# Reshaping a Minibinder Against a Phage Baseplate Plug

The target is the gp18 domain-containing baseplate plug protein of the cyanophage Pam3. The baseplate is the part of a phage tail that meets the host cell.

Target sequence: MTTKTLSLPSSYSYFTFQSSLGSNAYTFSFRWLTRFSYYVVSLYDSSGTPVFQGRGLHPGMDLLSGLQLGLGRLYLVGEPATVANLGMTNVLTWEY

The binder is a minibinder of 88 residues, small enough that a few side chains can matter a great deal.

Starting binder sequence: QRRYLPGSDREYQIIRMYDDDGTLAMEVILPEDATDEEIDAAYSEGYREAREENPNFALTEEQVAEMARNHRRSLRRRGEAALDRDLQ

Predicted structure:
Amino acid sequence: MTTKTLSLPSSYSYFTFQSSLGSNAYTFSFRWLTRFSYYVVSLYDSSGTPVFQGRGLHPGMDLLSGLQLGLGRLYLVGEPATVANLGMTNVLTWEY
Amino acid sequence: QRRYLPGSDREYQIIRMYDDDGTLAMEVILPEDATDEEIDAAYSEGYREAREENPNFALTEEQVAEMARNHRRSLRRRGEAALDRDLQ
């Protein structure tokens, strides 16, 4: 079992960035839902095709769960994410 | 698809920040392994471009500078977390 920590950019309520999972690049989209007080995450492959959309970002909850993509697990470790703490008291972890 | 800086084997990332209506507010381009100086320069360039391209751009220079400082802080915490994990 191998783990990799993905860098999260500076905290913002709605942003995207690219990062690799293995040899493939993906676009991550993070959007803060003020009414519900958590981020939702969407993931797009290099062609812009959605891998998943609108999954809640919560500590220990695998964003890839149930997709059967063979990519491992992708989850937040640390404190529940807020706009102020994202990437600082928590880390996005890829376990494969 | 992997993206590299011109004339380099360094991967880069593009961070796009949006208003609530989905309009692009600011874009920052930097190496995945950017130094503190490179991070600051990338956010400063992103701020300059956003001001030039978007007449309703609402972030102040100080707010963007704070985003750069938070990015640098986040990278240091990632390194610390990885080291702690290796020592357990």
């Amino acid at each position: 079992m191998t783990t990799k920590t993905l860098s999260l950019p500076s905290s913002y309520s709605y942003f995207t960035f690219q990062s690799s999972l293995g040899s493939n690049a993906y676009t991550f989209s993070f959007r803060w839902l003020t009414r519900f007080s958590y981020y939702v995450v969407s993931l797009y492959d290099s062609s812009g095709t959605p891998v998943f959309q609108g999954r809640g970002l919560h500590p220990g909850m695998d964003l890839l769960s149930g997709l059967q993509l063979g990519l491992g697990r992708l989850y937040l470790v640390g404190e529940p994410a807020t706009v102020a703490n994202l990437g600082m008291t928590n880390v996005l972890t890829w376990e494969y | 698809q992997r993206r590299y800086l011109p004339g380099s084997d360094r991967e880069y990332q593009i961070i796009r920040m949006y208003d609530d209506d989905g309009t692009l507010a600011m874009e920052v381009i930097l190496p995945e392994d950017a130094t503190d100086e490179e991070i600051d320069a990338a956010y400063s360039e992103g701020y300059r471009e956003a001001r030039e391209e978007n007449p309703n751009f609402a972030l102040t220079e100080e707010q963007v500078a704070e985003m750069a400082r938070n990015h640098r802080r986040s990278l240091r915490r990632r390194g610390e977390a990885a080291l702690d994990r290796d020592l357990q």

The site combines several surfaces. Target strand residues Y14 to Q18 offer exposed backbone as well as the aromatic rings of Y14, F15 and F17. A loop running from S7 to S13 brings small serines together with P9 and Y12. Nearby lie a second loop, L86 to T89, and the strand residues T3 to L6. Charge is scarce: K4 and R31 are the only charged residues here.

The binder meets this site with two elements. Its first strand pairs with the target strand, where binder R16 and Y18 form backbone-to-backbone hydrogen bonds with target T16 and Y14. Its second helix lies across the two loops and reaches toward target T5.

All structures and effects described here are computed, not measured by experiment. Each mutant is built on the working design, the best version so far, and is compared with it.

## R2I + M17F + Y18H + R77K

These four mutations touch three regions. In the binder's N-terminal loop, R2 only grazes target S20 and S23. On the first strand, M17 rests against target Y12, while Y18 pairs with Y14 through its backbone and lies against Y14 and T16. On the second helix, R77 covers target M88 and hydrogen-bonds to its backbone.

The predicted effect is positive, and this mutant becomes the working design. F17 now reaches target P9, Y12 and F15. H18 keeps the strand pairing and adds hydrogen bonds to Y12 and T16. I2 sits against Q18 and S19 and bonds to Q18 through its backbone, while K77 still covers M88 but loses the hydrogen bond. The wider aromatic contact of F17 probably helps, though the four mutations cannot be separated.

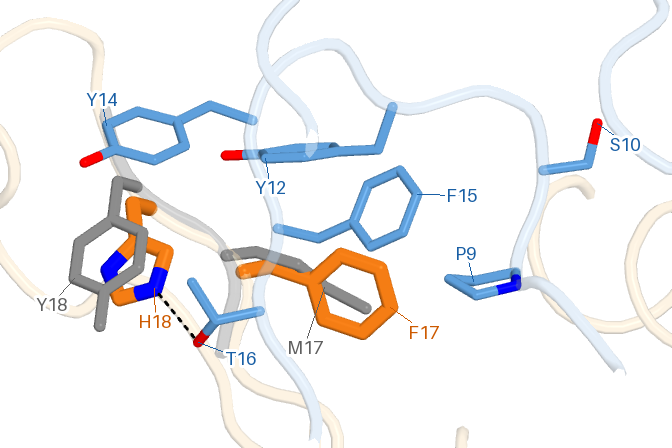
Close-up of Y18H and M17F near target P9, S10, Y12, Y14, F15 and T16, with the old side chains gray, the new ones orange and the target's residues blue. Only one of the repeated predictions is pictured each time, with dashes for its possible hydrogen bonds; a bond that most other predictions lack is treated as absent in the text.

## I2Y

This mutation returns to the N-terminal loop. In the working design, I2 lies against target Q18 and S19, and its backbone hydrogen-bonds to Q18.

Predicted binding is unchanged, so the working design stays as it is. Y2 makes no lasting contact with the target, and the neighboring Q1 loses its own backbone bond to Q18. Since these losses cost nothing noticeable, this end of the binder probably contributes little.

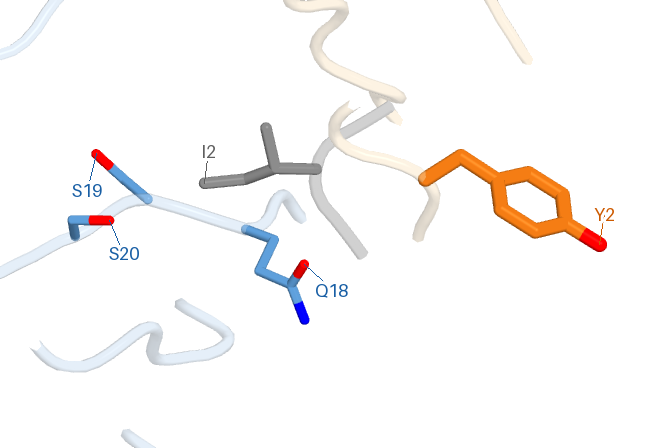
Close-up of I2Y beside target Q18, S19 and S20.

## F17V + D20W + L59Y + K77I

Here four contact residues change together. F17 touches target P9, Y12 and F15. D20, in the loop after the first strand, holds target R31 through a backbone hydrogen bond. L59, in the loop before the second helix, rests on Y12, and K77 covers M88.

The predicted effect is strongly negative, and the mutant is set aside. The model no longer places the binder dependably on the target, so there are no new contacts to interpret. Valine is smaller than phenylalanine and lacks its ring, which may contribute, but any of the four mutations could be responsible.

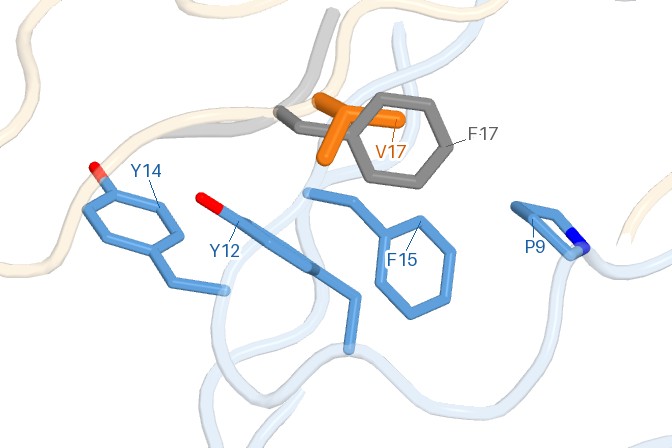
Close-up of F17V with target P9, Y12, Y14 and F15.

## E32Y

E32 sits in a binder loop and makes no lasting contact with the target in the working design. The mutation replaces its negative charge with a large aromatic side chain that can also hydrogen-bond.

Predicted binding is unchanged, and the working design is kept. Y32 does gain a hydrogen bond to the backbone of target Q18. Elsewhere, binder R78 exchanges a bond to the backbone of T5 for one to S7. A new contact is evidently no guarantee of a predicted gain, and the contacts do not settle why.

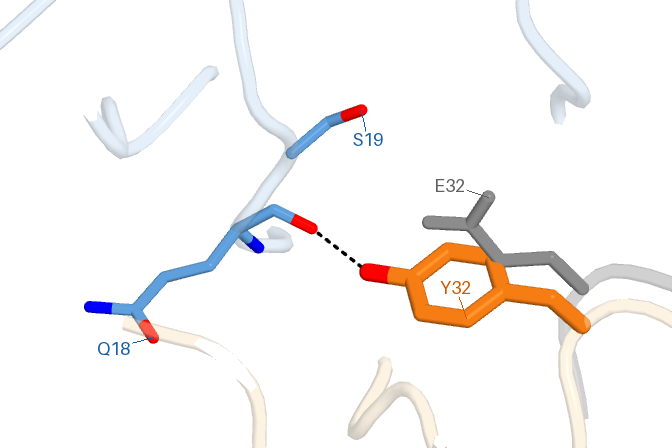
Close-up of E32Y near target Q18 and S19.

## D21N

D21 lies in the loop that follows the binder's first strand and only brushes target R31. Asparagine is close to aspartate in size but carries no charge.

Predicted binding is again unchanged, so nothing is carried forward. N21 has no lasting contact with the target. The negative charge near R31 seems to matter little here, probably because the original side chain hardly engages it.

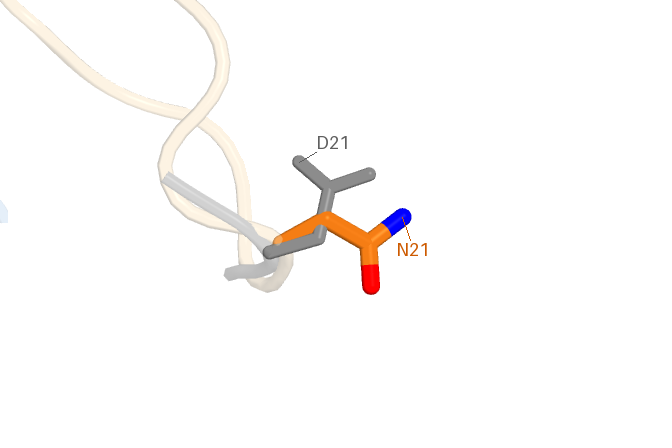
Close-up of D21N, where no target residue is close enough to be drawn.

## Q1M + I14V + F17L + A81P

Q1 bonds to target Q18 through its backbone. I14, on the first strand, skims T16, F17 and Q18. F17 covers P9, Y12 and F15, and A81, on the second helix, lightly touches T5 and V91.

The predicted effect is strongly negative, and the working design stands. L17 keeps only Y12. M1 loses the bond to Q18 and merely grazes A25, V14 touches what I14 did, and P81 has no lasting contact. On the same helix, S74 loses its bond to the backbone of G87 and R78 loses its bonds to T5, while K77 gains one to the backbone of M88. Proline tends to disturb helices, which might explain the losses there, but the mutations are not tested apart.

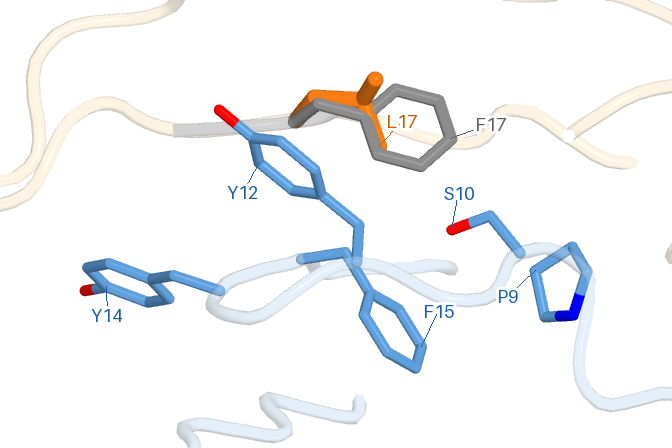
Close-up of F17L with target P9, S10, Y12, Y14 and F15.

## D19V + E32N + Y43M + M67W

D19, at the end of the first strand, brushes target Y12 and Y14. E32 has no lasting contact. Y43, on the first helix, grazes P9, and M67, on the second helix, rests against Y12.

Predicted binding is greatly reduced, and the mutant is dropped. The model offers no dependable placement on the target, so new contacts cannot be read. Tryptophan is much bulkier than methionine and may not fit beside Y12, but that is only one possibility among four mutations.

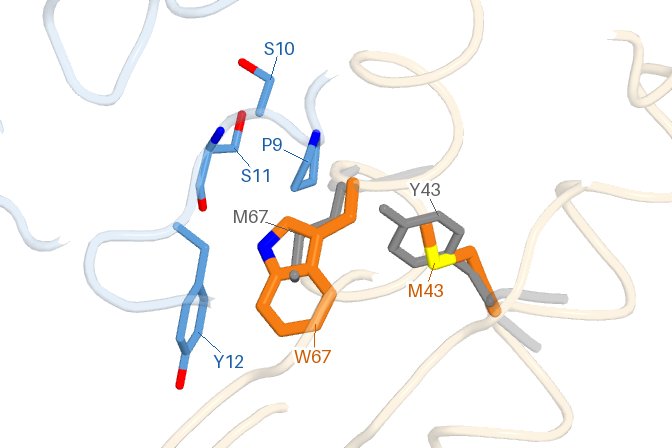
Close-up of M67W and Y43M by target P9, S10, S11 and Y12, with the mutant laid onto the earlier design's pose.

## R78N

R78 is on the second helix. It hydrogen-bonds to target T5, both to its side chain and to its backbone, and lies along T5, L6 and S7. Asparagine is shorter and uncharged but still polar.

Predicted binding is unchanged, and the working design keeps R78. N78 still touches T5 and forms a hydrogen bond to S7. The remaining polar contact may offset the lost reach, and it suggests that a positive charge is not essential at this position.

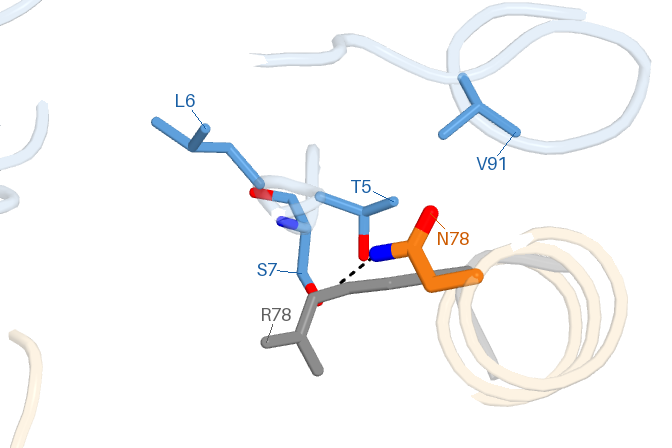
Close-up of R78N beside target T5, L6, S7 and V91.

## I15H

I15 sits on the binder's first strand, with its greasy side chain against target P9. Histidine brings a polar ring to the same place.

Predicted binding is reduced, so I15 stays. H15 only skims P9, T16 and F17, and a new hydrogen bond from R78 to S7 does not make up the difference. The likely reason is that P9 favors a hydrophobic partner over a polar one.

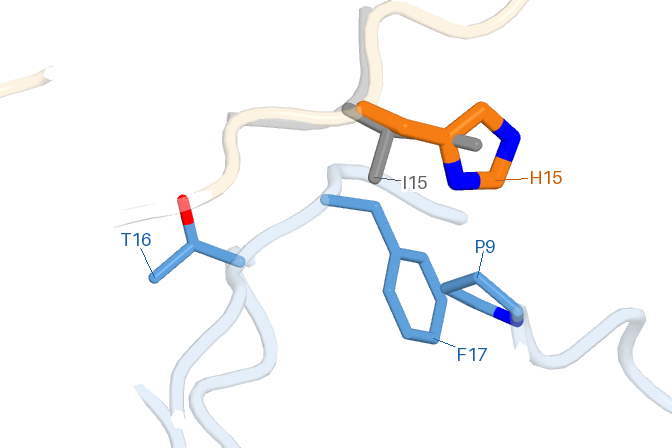
Close-up of I15H near target P9, T16 and F17.

## D21P

This mutation revisits the loop after the first strand, where D21 scarcely touches target R31. Proline removes the charge and also restricts the backbone.

The predicted effect is strongly negative, and the working design is unchanged. P21 actually gains contact with Y14 and R31, and D19 picks up a hydrogen bond to Y12. However, D20 loses its backbone bond to R31, and K77 no longer covers M88. Because D21N is harmless, the rigidity of proline is a likelier culprit than the missing charge.

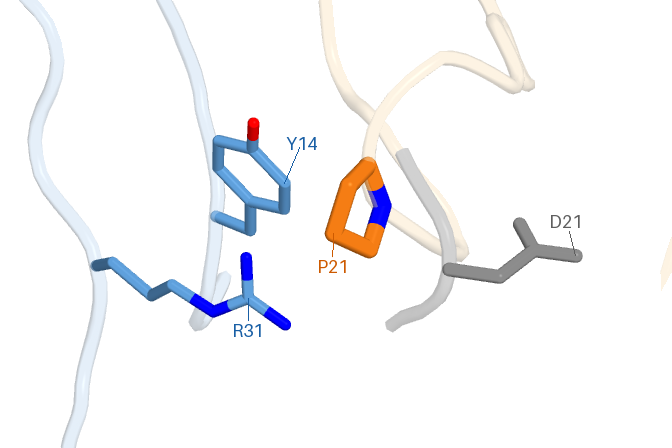
Close-up of D21P with target Y14 and R31.

## N70S

N70, on the second helix, hydrogen-bonds to target S11 and rests against M88. Serine is shorter but can still form hydrogen bonds.

Predicted binding is reduced, and N70 is retained. S70 keeps the bond to S11 and now sits against S10, but contact with M88 is gone. The smaller side chain probably covers too little of the surface here.

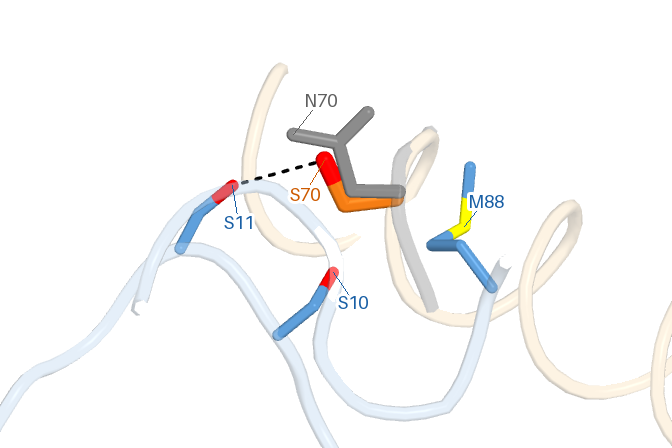
Close-up of N70S around target S10, S11 and M88.

## A82Q

A82 lies near the end of the second helix and makes no lasting contact with the target. Glutamine gives this position a longer, uncharged side chain able to form hydrogen bonds.

The predicted effect is positive, and A82Q joins the working design. Q82 hydrogen-bonds to the backbone of target T3 and T5 and also to the T5 side chain. Polar reach toward this threonine-bearing strand is the probable source of the gain, and as a single mutation it gives a clear lesson.

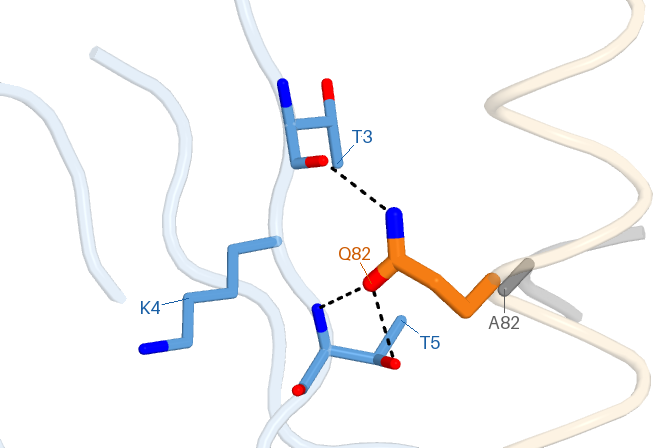
Close-up of A82Q reaching target T3, K4 and T5.

## F17P

F17 is tested alone here. It sits on the binder's pairing strand and covers target P9, Y12 and F15. Proline removes the aromatic ring and constrains the backbone.

Predicted binding is greatly reduced, and F17 remains. The model finds no dependable placement for the mutant. Proline lacks the backbone hydrogen that strands use for pairing, so a disturbed strand is a plausible reason, alongside the loss of the ring.

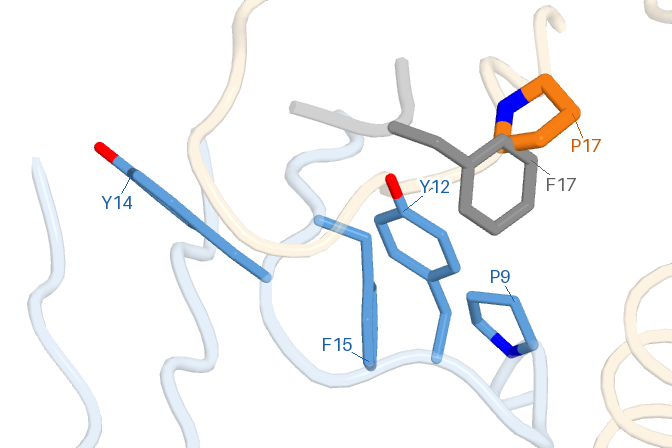
Close-up of F17P by target P9, Y12, Y14 and F15, with the mutant laid onto the earlier design's pose.

## L75F

L75 is on the second helix and just brushes target S7. Phenylalanine is also hydrophobic, but larger and aromatic.

Predicted binding is improved, and L75F is carried forward. F75 now rests firmly against S7. The added bulk probably covers the small serine better, although this one contact may not account for the whole gain.

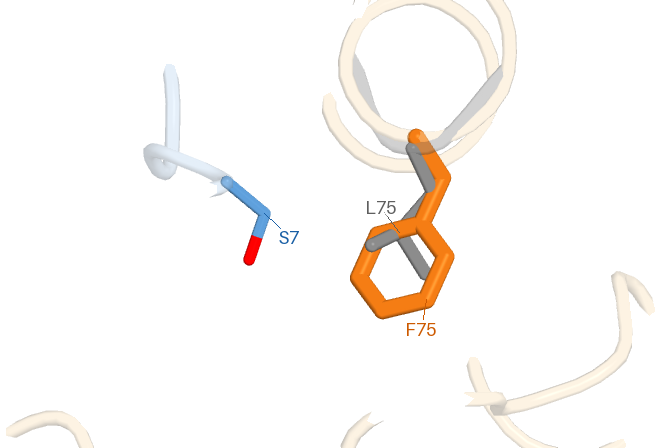
Close-up of L75F against target S7.

## R78M

R78 is tested again, now with Q82 and F75 in place. It bonds to target T5 through its backbone and lies along T5, L6 and S7. Methionine is long like arginine, but it is uncharged and hydrophobic.

The predicted effect is negative, so R78 stays. M78 touches the same three residues but has no hydrogen bond to T5. Set beside the harmless R78N, this suggests that polar character matters more than length, with the caution that the two were tested in different working designs.

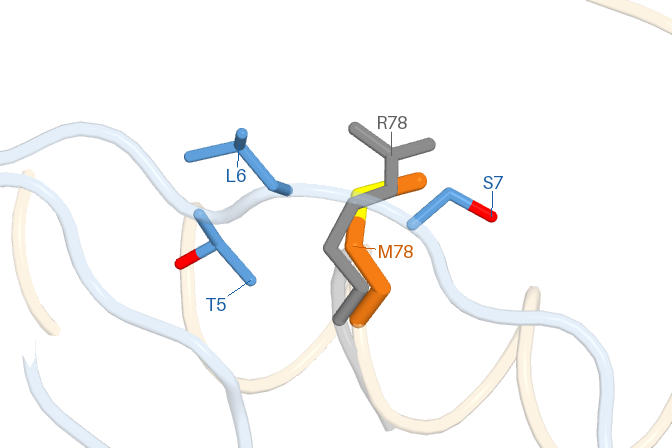
Close-up of R78M along target T5, L6 and S7.

## H18I + H71W + F75S + Q82E

H18 pairs with target Y14 through its backbone, bonds to Y12 and T16, and covers Y14, F15 and T16. On the second helix, H71 sits against P9, F75 against S7, and Q82 bonds to T3 and T5.

Predicted binding is greatly reduced, and all four mutations are discarded. I18 keeps the pairing with Y14 but loses its bonds to Y12 and T16. S75 only skims S7, and E82 only skims T5. W71 spreads over S7, L8 and P9, while I15 loses P9 and R78 loses its bond to T5. Lost polar contacts probably contribute, but no single mutation can be blamed.

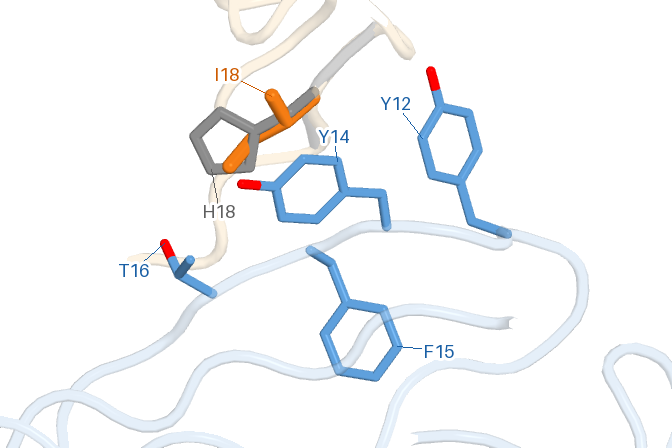
Close-up of H18I with target Y12, Y14, F15 and T16.

## H71M

H71 is now changed alone. In the working design it rests against target P9, and methionine offers a flexible hydrophobic side chain instead.

Predicted binding is unchanged, and H71 is kept. M71 spreads over S7, L8 and P9, while N70 and R78 gain hydrogen bonds to S10 and S7. In return, I15 loses its contact with P9 and Q82 no longer rests against T5. These gains and losses may roughly cancel.

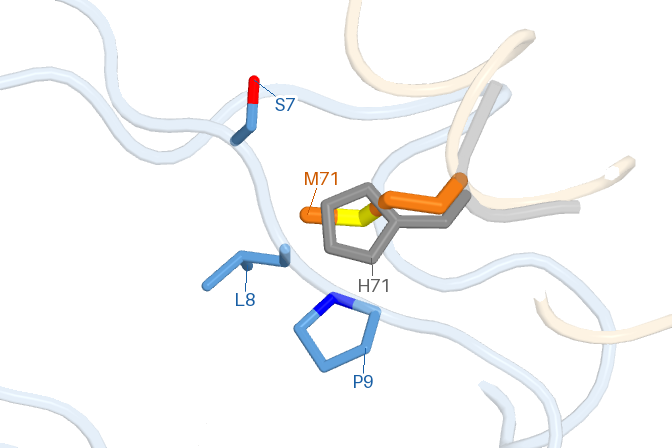
Close-up of H71M over target S7, L8 and P9.

## The best design

The best design overall is the one reached with L75F. It carries R2I, M17F, Y18H, L75F, R77K and A82Q, and its predicted binding is far better than that of the starting binder.

Final binder sequence: QIRYLPGSDREYQIIRFHDDDGTLAMEVILPEDATDEEIDAAYSEGYREAREENPNFALTEEQVAEMARNHRRSFRKRGEAQLDRDLQ

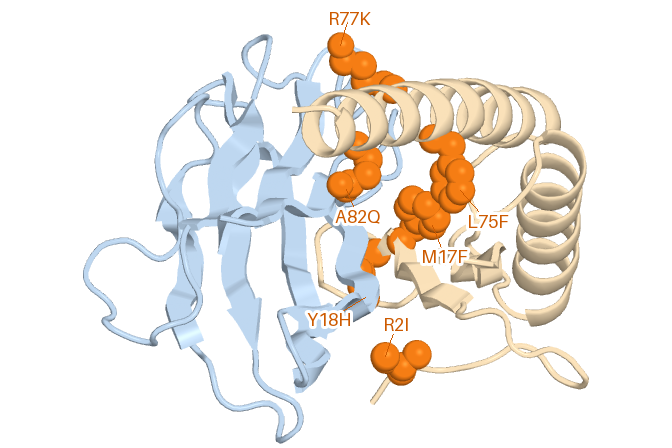
The whole final complex, with the target pale blue, the binder pale orange and the side chains that differ from the start shown as orange spheres.

## What this target wants from a binder

The predictions favor a binder strand that pairs with target Y14 and T16 and carries hydrophobic side chains toward P9 and Y12. Isoleucine at position 15 is preferred to histidine. Phenylalanine at 17 belongs to the best design, and proline there is strongly disfavored. Valine and leucine at 17 appear only in poor combinations, so their own effects remain open. The same doubt covers histidine at 18, which adds polar contacts but is never tested alone.

In the loop after this strand, position 21 tolerates the loss of charge but not proline. On the second helix, the predictions favor glutamine at 82 for its hydrogen bonds to T3 and T5, and phenylalanine at 75 against S7. Asparagine at 70 is better than serine, and position 78 seems to want a polar side chain. Position 71 accepts histidine or methionine, while positions 2 and 32 look permissive.

What to avoid, on these predictions, is proline in the pairing strand or the loop after it, a polar ring facing P9, and short side chains where M88 needs covering. New contacts alone are a weak guide: several mutants gain them without any predicted benefit.